Q: The target is a ferritin-like domain-containing protein from Tepidibacter.

Target sequence: MNLYLNELELLKVARDIEEEGFRFYTQSMENAQNEDIKKIFKLLADEERAHANLFSKIYSYAKEENLNDDDYIFDEQTSAYLKAISDTAIFNTKGLTNDRINDVKDSKDALIIGMQAEKDAILFYTNLLKVAKYEQTKKYLKQLIEEENGHLENLINIYKAI

Starting minibinder: MLSEEELYSALFLTLAFRIAKDGVLFYKMGIVTKEEVEEFLRELKRYVEEGDSEGFFEYAAEFFAFDR

In silico complex, binder last:
């Protein structure tokens, strides 16, 4: 299959995944029976919402800087690899793993799903960084990778504490 | 051993620090001016000092969504 992607399209994918993270943690908050655990999921949901807005703004900014589909297209093999990473991401509701987020056992299971989402993000951004052409995009990705590693640490610590 | 209230507070501070860095990233990228990010950081500090996580994230989400 011939599929060609650009950096602008991948920023939109990132935003969509963050929006699904917001919905997931909001649902986890609503389903949790412990009030302190509800507050923890609300913090996680609130940050995902802020990050979805952040990605949306970065997308709009990049679009205004004339990063368009015609001028910056990854080759077929790179595009296929990045799409495969995206399609297997747990928060990609149109991908191969979307049903997992609908079959959550309890709050600890929700945290395990969140850990997988952070690993997915790290894998995705790391591989995008290897092929990104624009220095501004590389700068964004480096900070995002650092943040997602921090999120993974947060989720591990929460899981161990509850 | 941290209570769940202490865990919540530690998590909030950790996330608040990261959100502040995201605002600085917007400045470094040229999305916002120096004056805008300085105001953002002052407001985030106020929410943290008040312990108002709901206000903090509502303000942060609006800052990141701001469109002129």
């Amino acid at each position: 299959m011939n599929l060609y992607l650009n950096e602008l399209e991948l920023l939109k994918v990132a935003r969509d995944i963050e929006e699904e993270g917001f919905r997931f943690y909001t649902q986890s908050m609503e389903n949790a029976q412990n009030e302190d655990i509800k507050k923890i999921f609300k913090l996680l949901a609130d940050e995902e919402r802020a990050h979805a807005n952040l990605f949306s703004k970065i997308y709009s900014y990049a679009k205004e800087e004339n990063l368009n589909d015609d001028d910056y297209i990854f080759d077929e093999q790179t595009s296929a690899y990045l799409k495969a990473i995206s399609d297997t991401a747990i928060f990609n509701t149109k991908g191969l793993t979307n049903d997992r987020i609908n079959d959550v056992k309890d709050s600890k299971d929700a945290l395990i799903i969140g850990m997988q989402a952070e690993k997915d993000a790290i894998l995705f951004y790391t591989n995008l960084l290897k092929v990104a052409k624009y220095e501004q995009t590389k700068k964004y990705l480096k900070q995002l990778i650092e943040e997602e590693n921090g999120h993974l640490e947060n989720l591990i610590n929460i899981y161990k504490a509850i | 051993m941290l209570s769940e209230e202490e865990l919540y507070s530690a998590l909030f501070l950790t996330l608040a620090f990261r959100i502040a860095k995201d605002g600085v990233l917007f400045y470094k990228m040229g999305i916002v001016t120096k004056e805008e990010v300085e105001e953002f950081l002052r407001e985030l500090k106020r929410y943290v000092e008040e312990g108002d996580s709901e206000g903090f994230f509502e303000y942060a989400a609006e800052f990141f969504a701001f469109d002129r």

A: All structures here are computer models, and every outcome is predicted from their interfaces rather than measured.

Q: Does mutating the binder's glycine 30 to leucine undermine what the starting design does well?

A: Yes, it severely undermines predicted binding. Gly30, in a loop, only grazes the target's Tyr61, yet with leucine no reliable binding arrangement emerges. The loop may need a backbone shape that glycine adopts more easily.

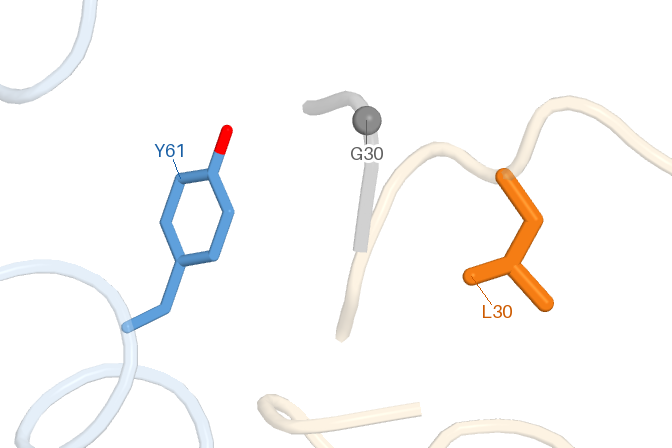
Glycine 30 to leucine near target Tyr61, with old side chains gray, new ones orange and target residues blue. Only one of the repeated predictions is pictured each time, with dashes for its possible hydrogen bonds; the text counts only contacts that most of the models share.

Q: What is the net effect of alanine 61 to tyrosine with phenylalanine 66 to proline?

A: A predicted gain, making this the current lead. In the binder's third helix, Tyr61 keeps alanine's backbone hydrogen bond to target Asn53 and adds packing against Arg49 and Asn53. In the following loop, Phe66 brushed target Lys57, whereas Pro66 rests on Ser56. The added packing plausibly helps, though either mutation could be responsible.

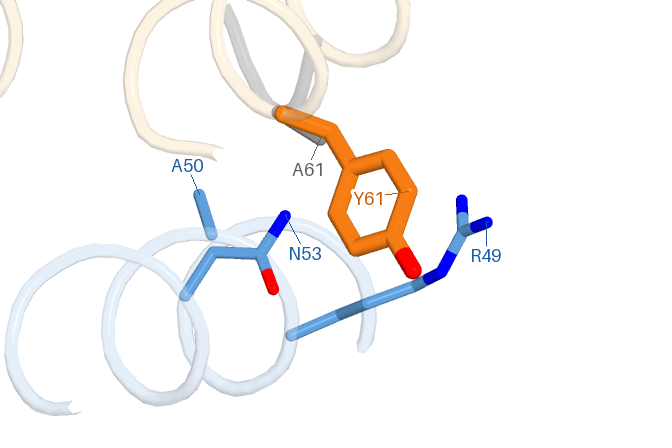
Alanine 61 to tyrosine, with target Arg49, Ala50 and Asn53.

Q: How do glycine 30 to serine and glutamate 54 to aspartate affect recognition of the target?

A: Predicted recognition suffers badly, and the model finds no dependable placement. Glu54, in the third helix, lay against target Lys42, and aspartate has less reach. Still, replacing the loop's glycine might alone explain it.

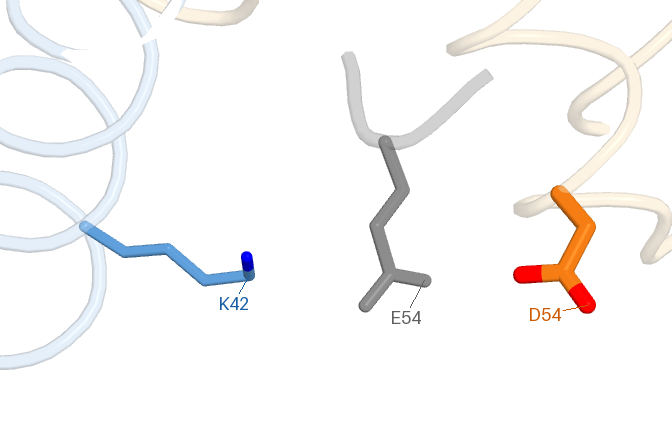
Glutamate 54 to aspartate beside target Lys42.

Q: Is phenylalanine 12 to isoleucine with arginine 18 to proline an improvement?

A: No, it is predicted to be a big step backward. Both sit in the first helix. Ile12 still contacts target Leu43. Arg18 lay against target Glu147, Gly150 and His151 and hydrogen-bonded to the Gly150 backbone, while proline retains only Glu147. Proline also disrupts helices, making it the likelier cause.

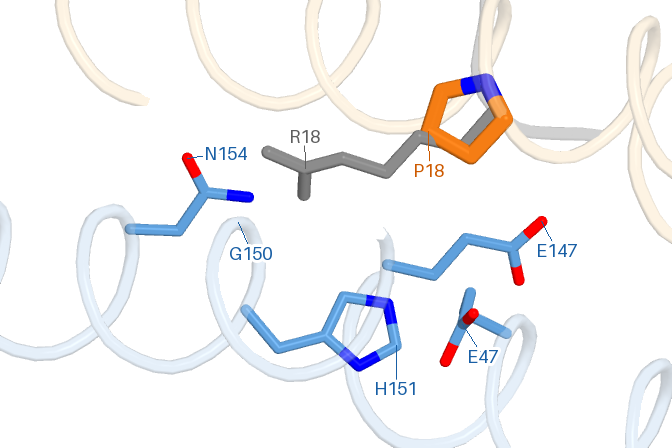
Arginine 18 to proline, with target Glu147, Gly150 and His151.

Q: Does binding get worse or better with methionine 1 to lysine?

A: Better, the model suggests, so Lys1 joins Tyr61 and Pro66 in the current lead. At the binder's tip, Met1 hardly reached target Ala161, and lysine has no lasting partner. The contacts don't explain the gain.

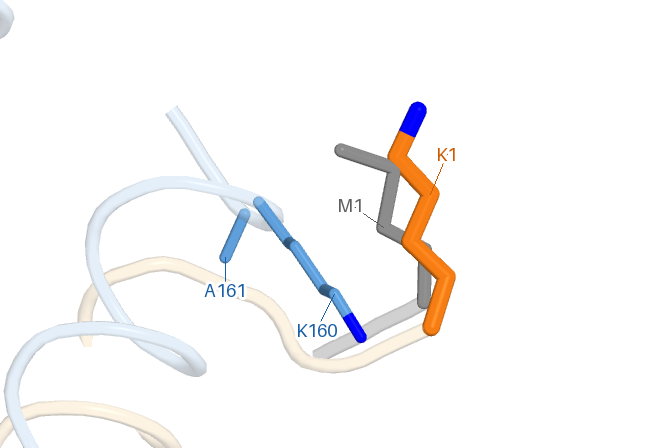
Methionine 1 to lysine near target Lys160 and Ala161.

Q: Do aspartate 22 to glutamate and phenylalanine 57 to asparagine undermine the current lead?

A: Yes, heavily, in the prediction. Asp22, in the first helix, hydrogen-bonded to target His51 and Gln143. The longer glutamate loses Gln143 and sits near negative Glu47 as well as Glu147. In the third helix, Phe57 covered target Leu43, Asp46 and Glu47, while asparagine meets Lys42 and Leu43. The binder shifts, and both mutations may contribute.

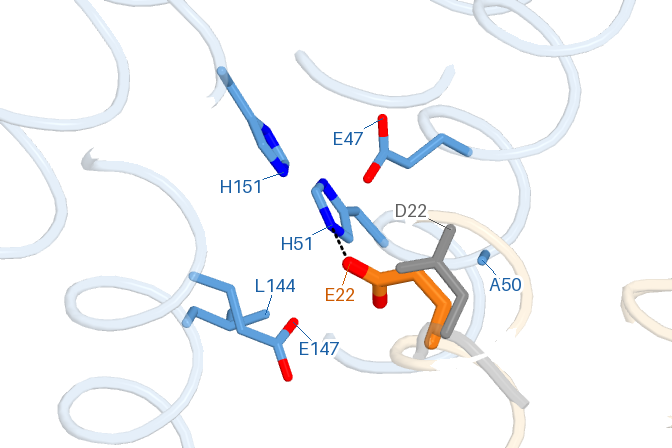
Aspartate 22 to glutamate, with target Glu47, His51 and Glu147.

Q: What is the net effect of arginine 18 to lysine with tyrosine 61 to histidine?

A: A large predicted loss. Lys18 keeps the charge but touches only target His151, giving up arginine's hydrogen bonds to Gly150 and Asn154. His61 hydrogen-bonds to target Arg49 but leaves Asn53, and the binder moves. Arginine's broad, branched tip may matter, though this pair cannot establish that.

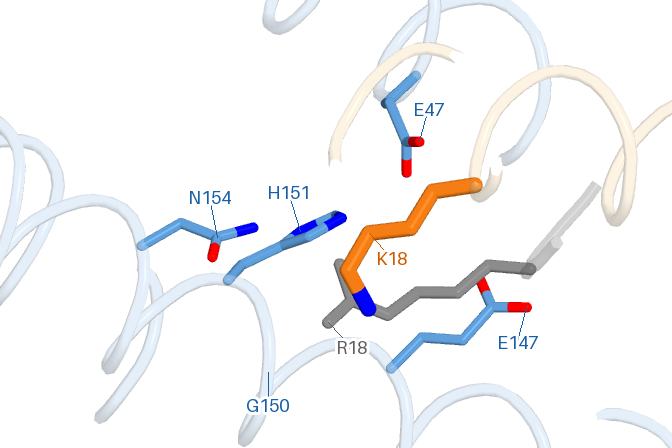
Arginine 18 to lysine, with target Gly150, His151 and Asn154.

Q: How does leucine 25 to tyrosine affect recognition?

A: Predicted recognition looks essentially the same, and the current lead keeps leucine. From the first helix, Leu25 contacts target Lys139, Tyr140 and Gln143, and tyrosine holds the last two. The binder's Arg18 and Lys21 each lose a hydrogen bond, but the site apparently accommodates a ring.

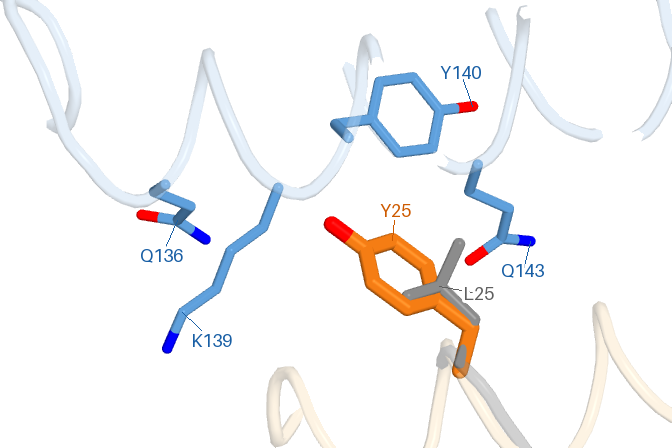
Leucine 25 to tyrosine, with target Lys139, Tyr140 and Gln143.

Q: Is glutamate 54 to leucine an improvement?

A: No, predicted binding falls sharply. Glutamate rested against target Lys42, which leucine scarcely reaches, and the binder shifts, separating its Leu7 from target Ile40. A long acidic side chain probably suits the positive lysine, although no salt bridge is modelled.

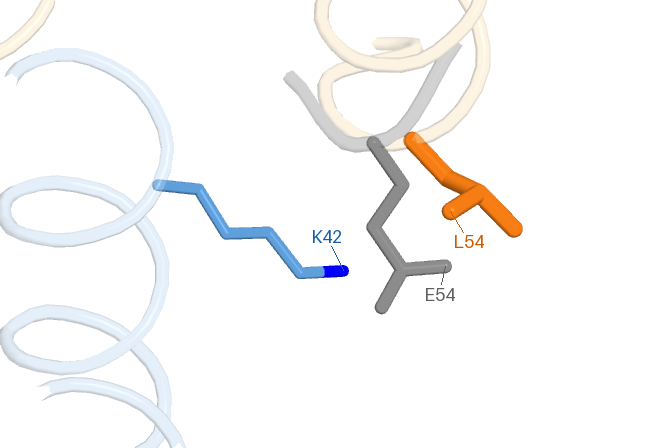
Glutamate 54 to leucine beside target Lys42.

Q: Is binding worse or better with isoleucine 31 to leucine and tyrosine 61 to arginine?

A: Much worse, by prediction. The loop residue Ile31 touched the target's Lys57, Ile58 and Tyr61, and leucine keeps only that tyrosine. The binder's Arg61 lies against target Arg49 and Ala50, and the salt bridge from binder Glu58 to Arg49 disappears. Either mutation could be costly.

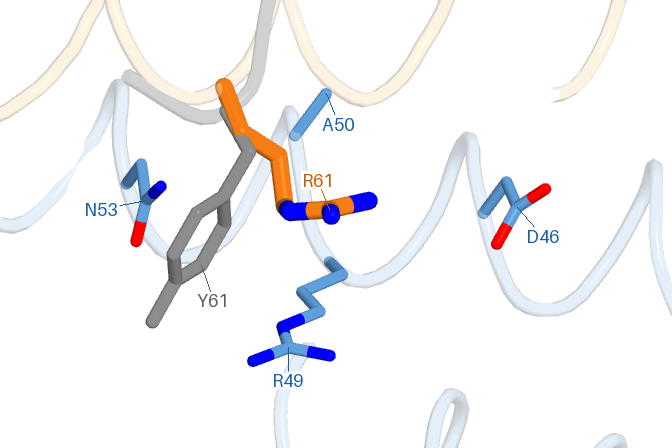
Tyrosine 61 to arginine, with target Arg49, Ala50 and Asn53.

Q: Does phenylalanine 57 to histidine undermine the current lead?

A: Yes, predicted binding weakens. Histidine touches target Lys42 and hydrogen-bonds to Asp46, but abandons Leu43 and Glu47 as the binder shifts. A new hydrogen bond seemingly cannot replace a nonpolar ring covering Leu43.

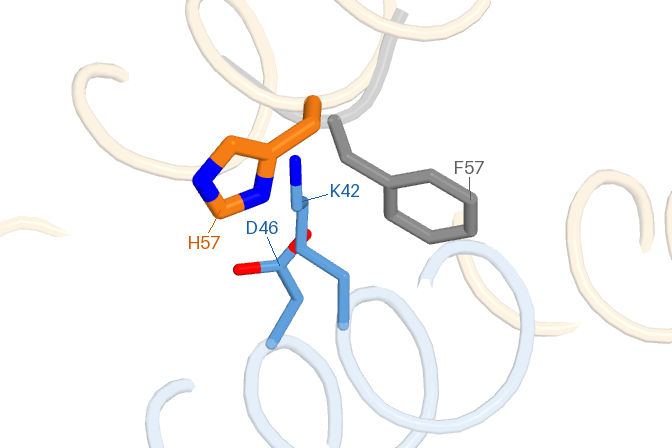
Phenylalanine 57 to histidine, with target Lys42 and Asp46.

Q: What is the net effect of glycine 30 to glutamine with phenylalanine 64 to asparagine?

A: A steep predicted loss, with no trustworthy complex. Phe64, in the third helix, covered target Ala50, Asn53 and Leu54, a largely nonpolar patch that probably suits asparagine poorly. Its share is unclear, because the other candidates lacking Gly30 behave the same way.

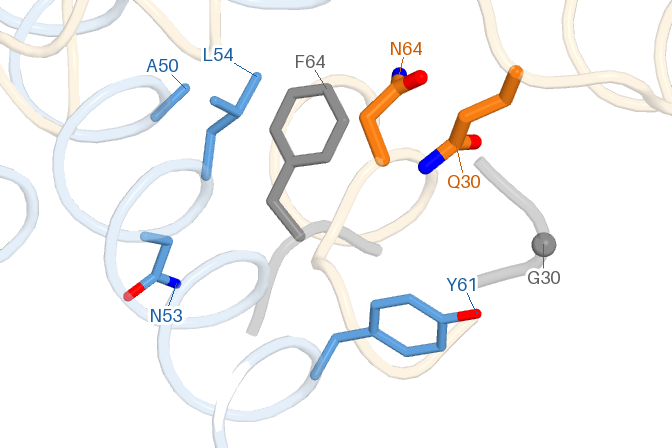
Phenylalanine 64 to asparagine and glycine 30 to glutamine, with target Ala50, Asn53, Leu54 and Tyr61.

Q: How does recognition respond to leucine 25 to tyrosine with phenylalanine 57 to glutamine?

A: It suffers greatly in the model. Gln57 holds none of phenylalanine's contacts, and Tyr25 now just skims target Tyr140 and Gln143. Since Tyr25 alone is neutral, losing Phe57 is the probable cause.

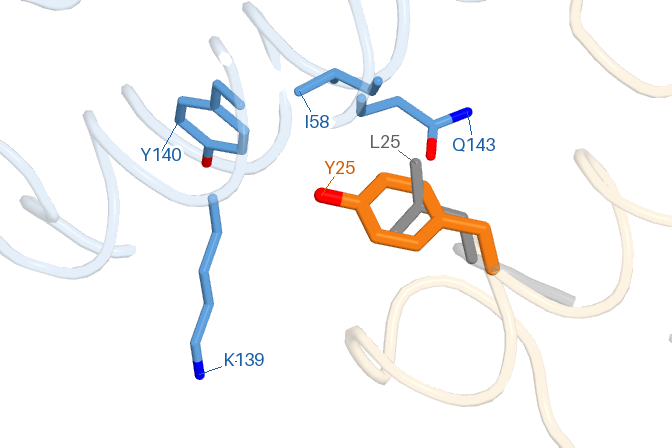
Leucine 25 to tyrosine, with target Lys139, Tyr140 and Gln143.

Q: Is glutamate 5 to valine with leucine 11 to aspartate an improvement?

A: No, it is a major predicted setback. In the first helix, Glu5 had only a faint contact with target Asp36, and valine has no stable one. Leu11 nestled among target Leu43, Leu44, Asn154 and Ile158, while aspartate keeps only Ile158 and the binder shifts. Putting charge into that greasy patch probably does most of the damage.

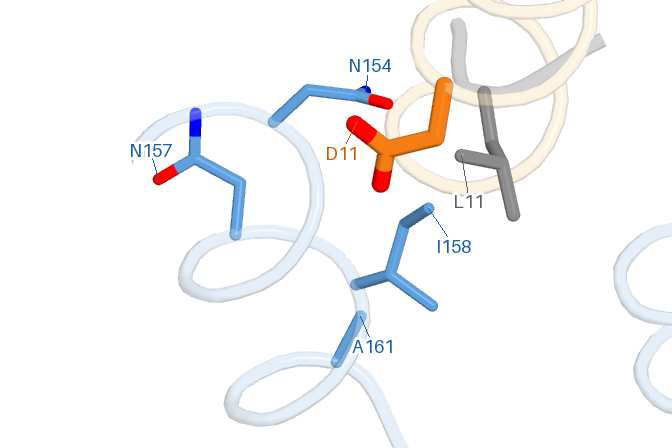
Leucine 11 to aspartate, with target Asn154 and Ile158.

Q: Is binding worse or better with aspartate 22 to glutamate and tyrosine 61 to arginine?

A: Far worse, the prediction says. Glu22 keeps its hydrogen bond to target His51 but again loses Gln143. Arg61 brings positive charge close to target Arg49. Elsewhere, binder Lys21 loses its salt bridge to target Glu146, while Arg18 trades Gly150 for a bridge to Glu47. The two mutations' effects cannot be separated here.

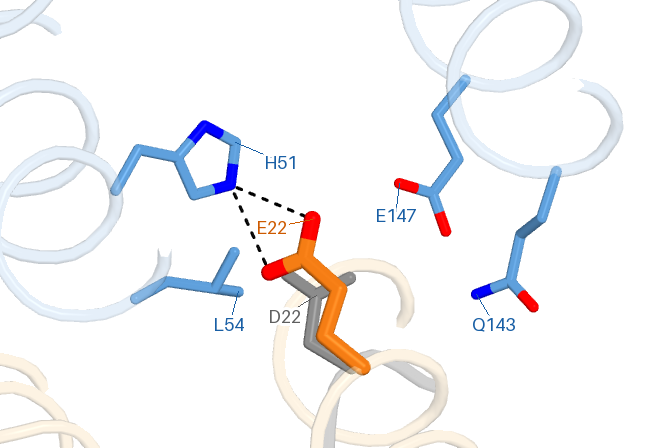
Aspartate 22 to glutamate, with target His51, Gln143 and Glu147.

Q: Does tyrosine 61 to arginine alone undermine the current lead?

A: Yes, predicted binding drops steeply. The backbone hydrogen bond to target Asn53 survives, but arginine crowds target Arg49, which loses its salt bridge with binder Glu58. Charge repulsion is the likely reason. This mutation could therefore account for both earlier losses involving it, leaving Leu31 and Glu22 unresolved.

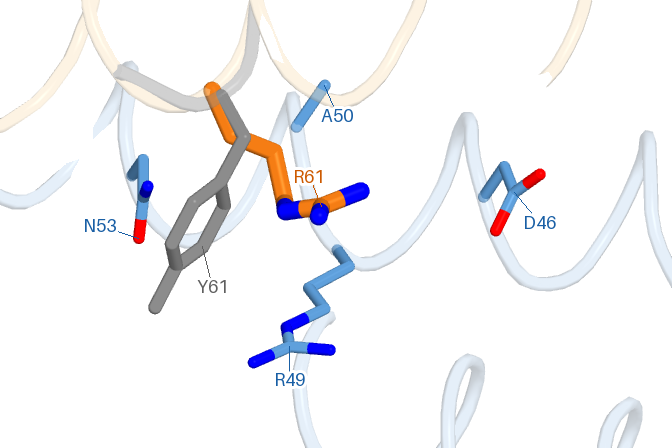
Tyrosine 61 to arginine, with target Asp46, Arg49 and Asn53.

Q: Which design is best overall?

A: The one carrying methionine 1 to lysine, alanine 61 to tyrosine and phenylalanine 66 to proline. Its interface is confidently modelled, and it is predicted to bind far better than the start.

Final sequence: KLSEEELYSALFLTLAFRIAKDGVLFYKMGIVTKEEVEEFLRELKRYVEEGDSEGFFEYAYEFFAPDR

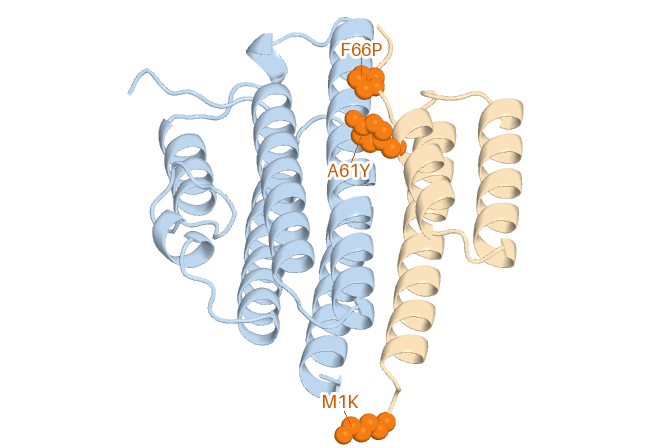
The final complex, with the target pale blue, the binder pale orange and the mutated side chains as orange spheres.

Q: What does this target want from a binder?

A: The predictions favor nonpolar side chains over the target's exposed helices. The binder's Leu11 and Phe57 meet the patch around target Leu43, and Phe64 covers Ala50 and Leu54. Leu7, Tyr8, Leu15, Phe26 and Met29 extend the packing but are never varied. Position 25 accepts leucine or tyrosine.

Among polar residues, they favor keeping Arg18 by target Gly150 and Asn154, Asp22 by His51 and Gln143, and Glu58 by Arg49, though none is changed alone. Glu54 beside target Lys42 and Gly30 in the loop have more direct support. Tyr61 and Pro66 are favored as a pair, and Lys1 for reasons unknown.

The models argue against replacing Gly30, putting proline within the first helix, making positions 11, 57 or 64 polar, and placing positive charge at position 61 beside the target's Arg49.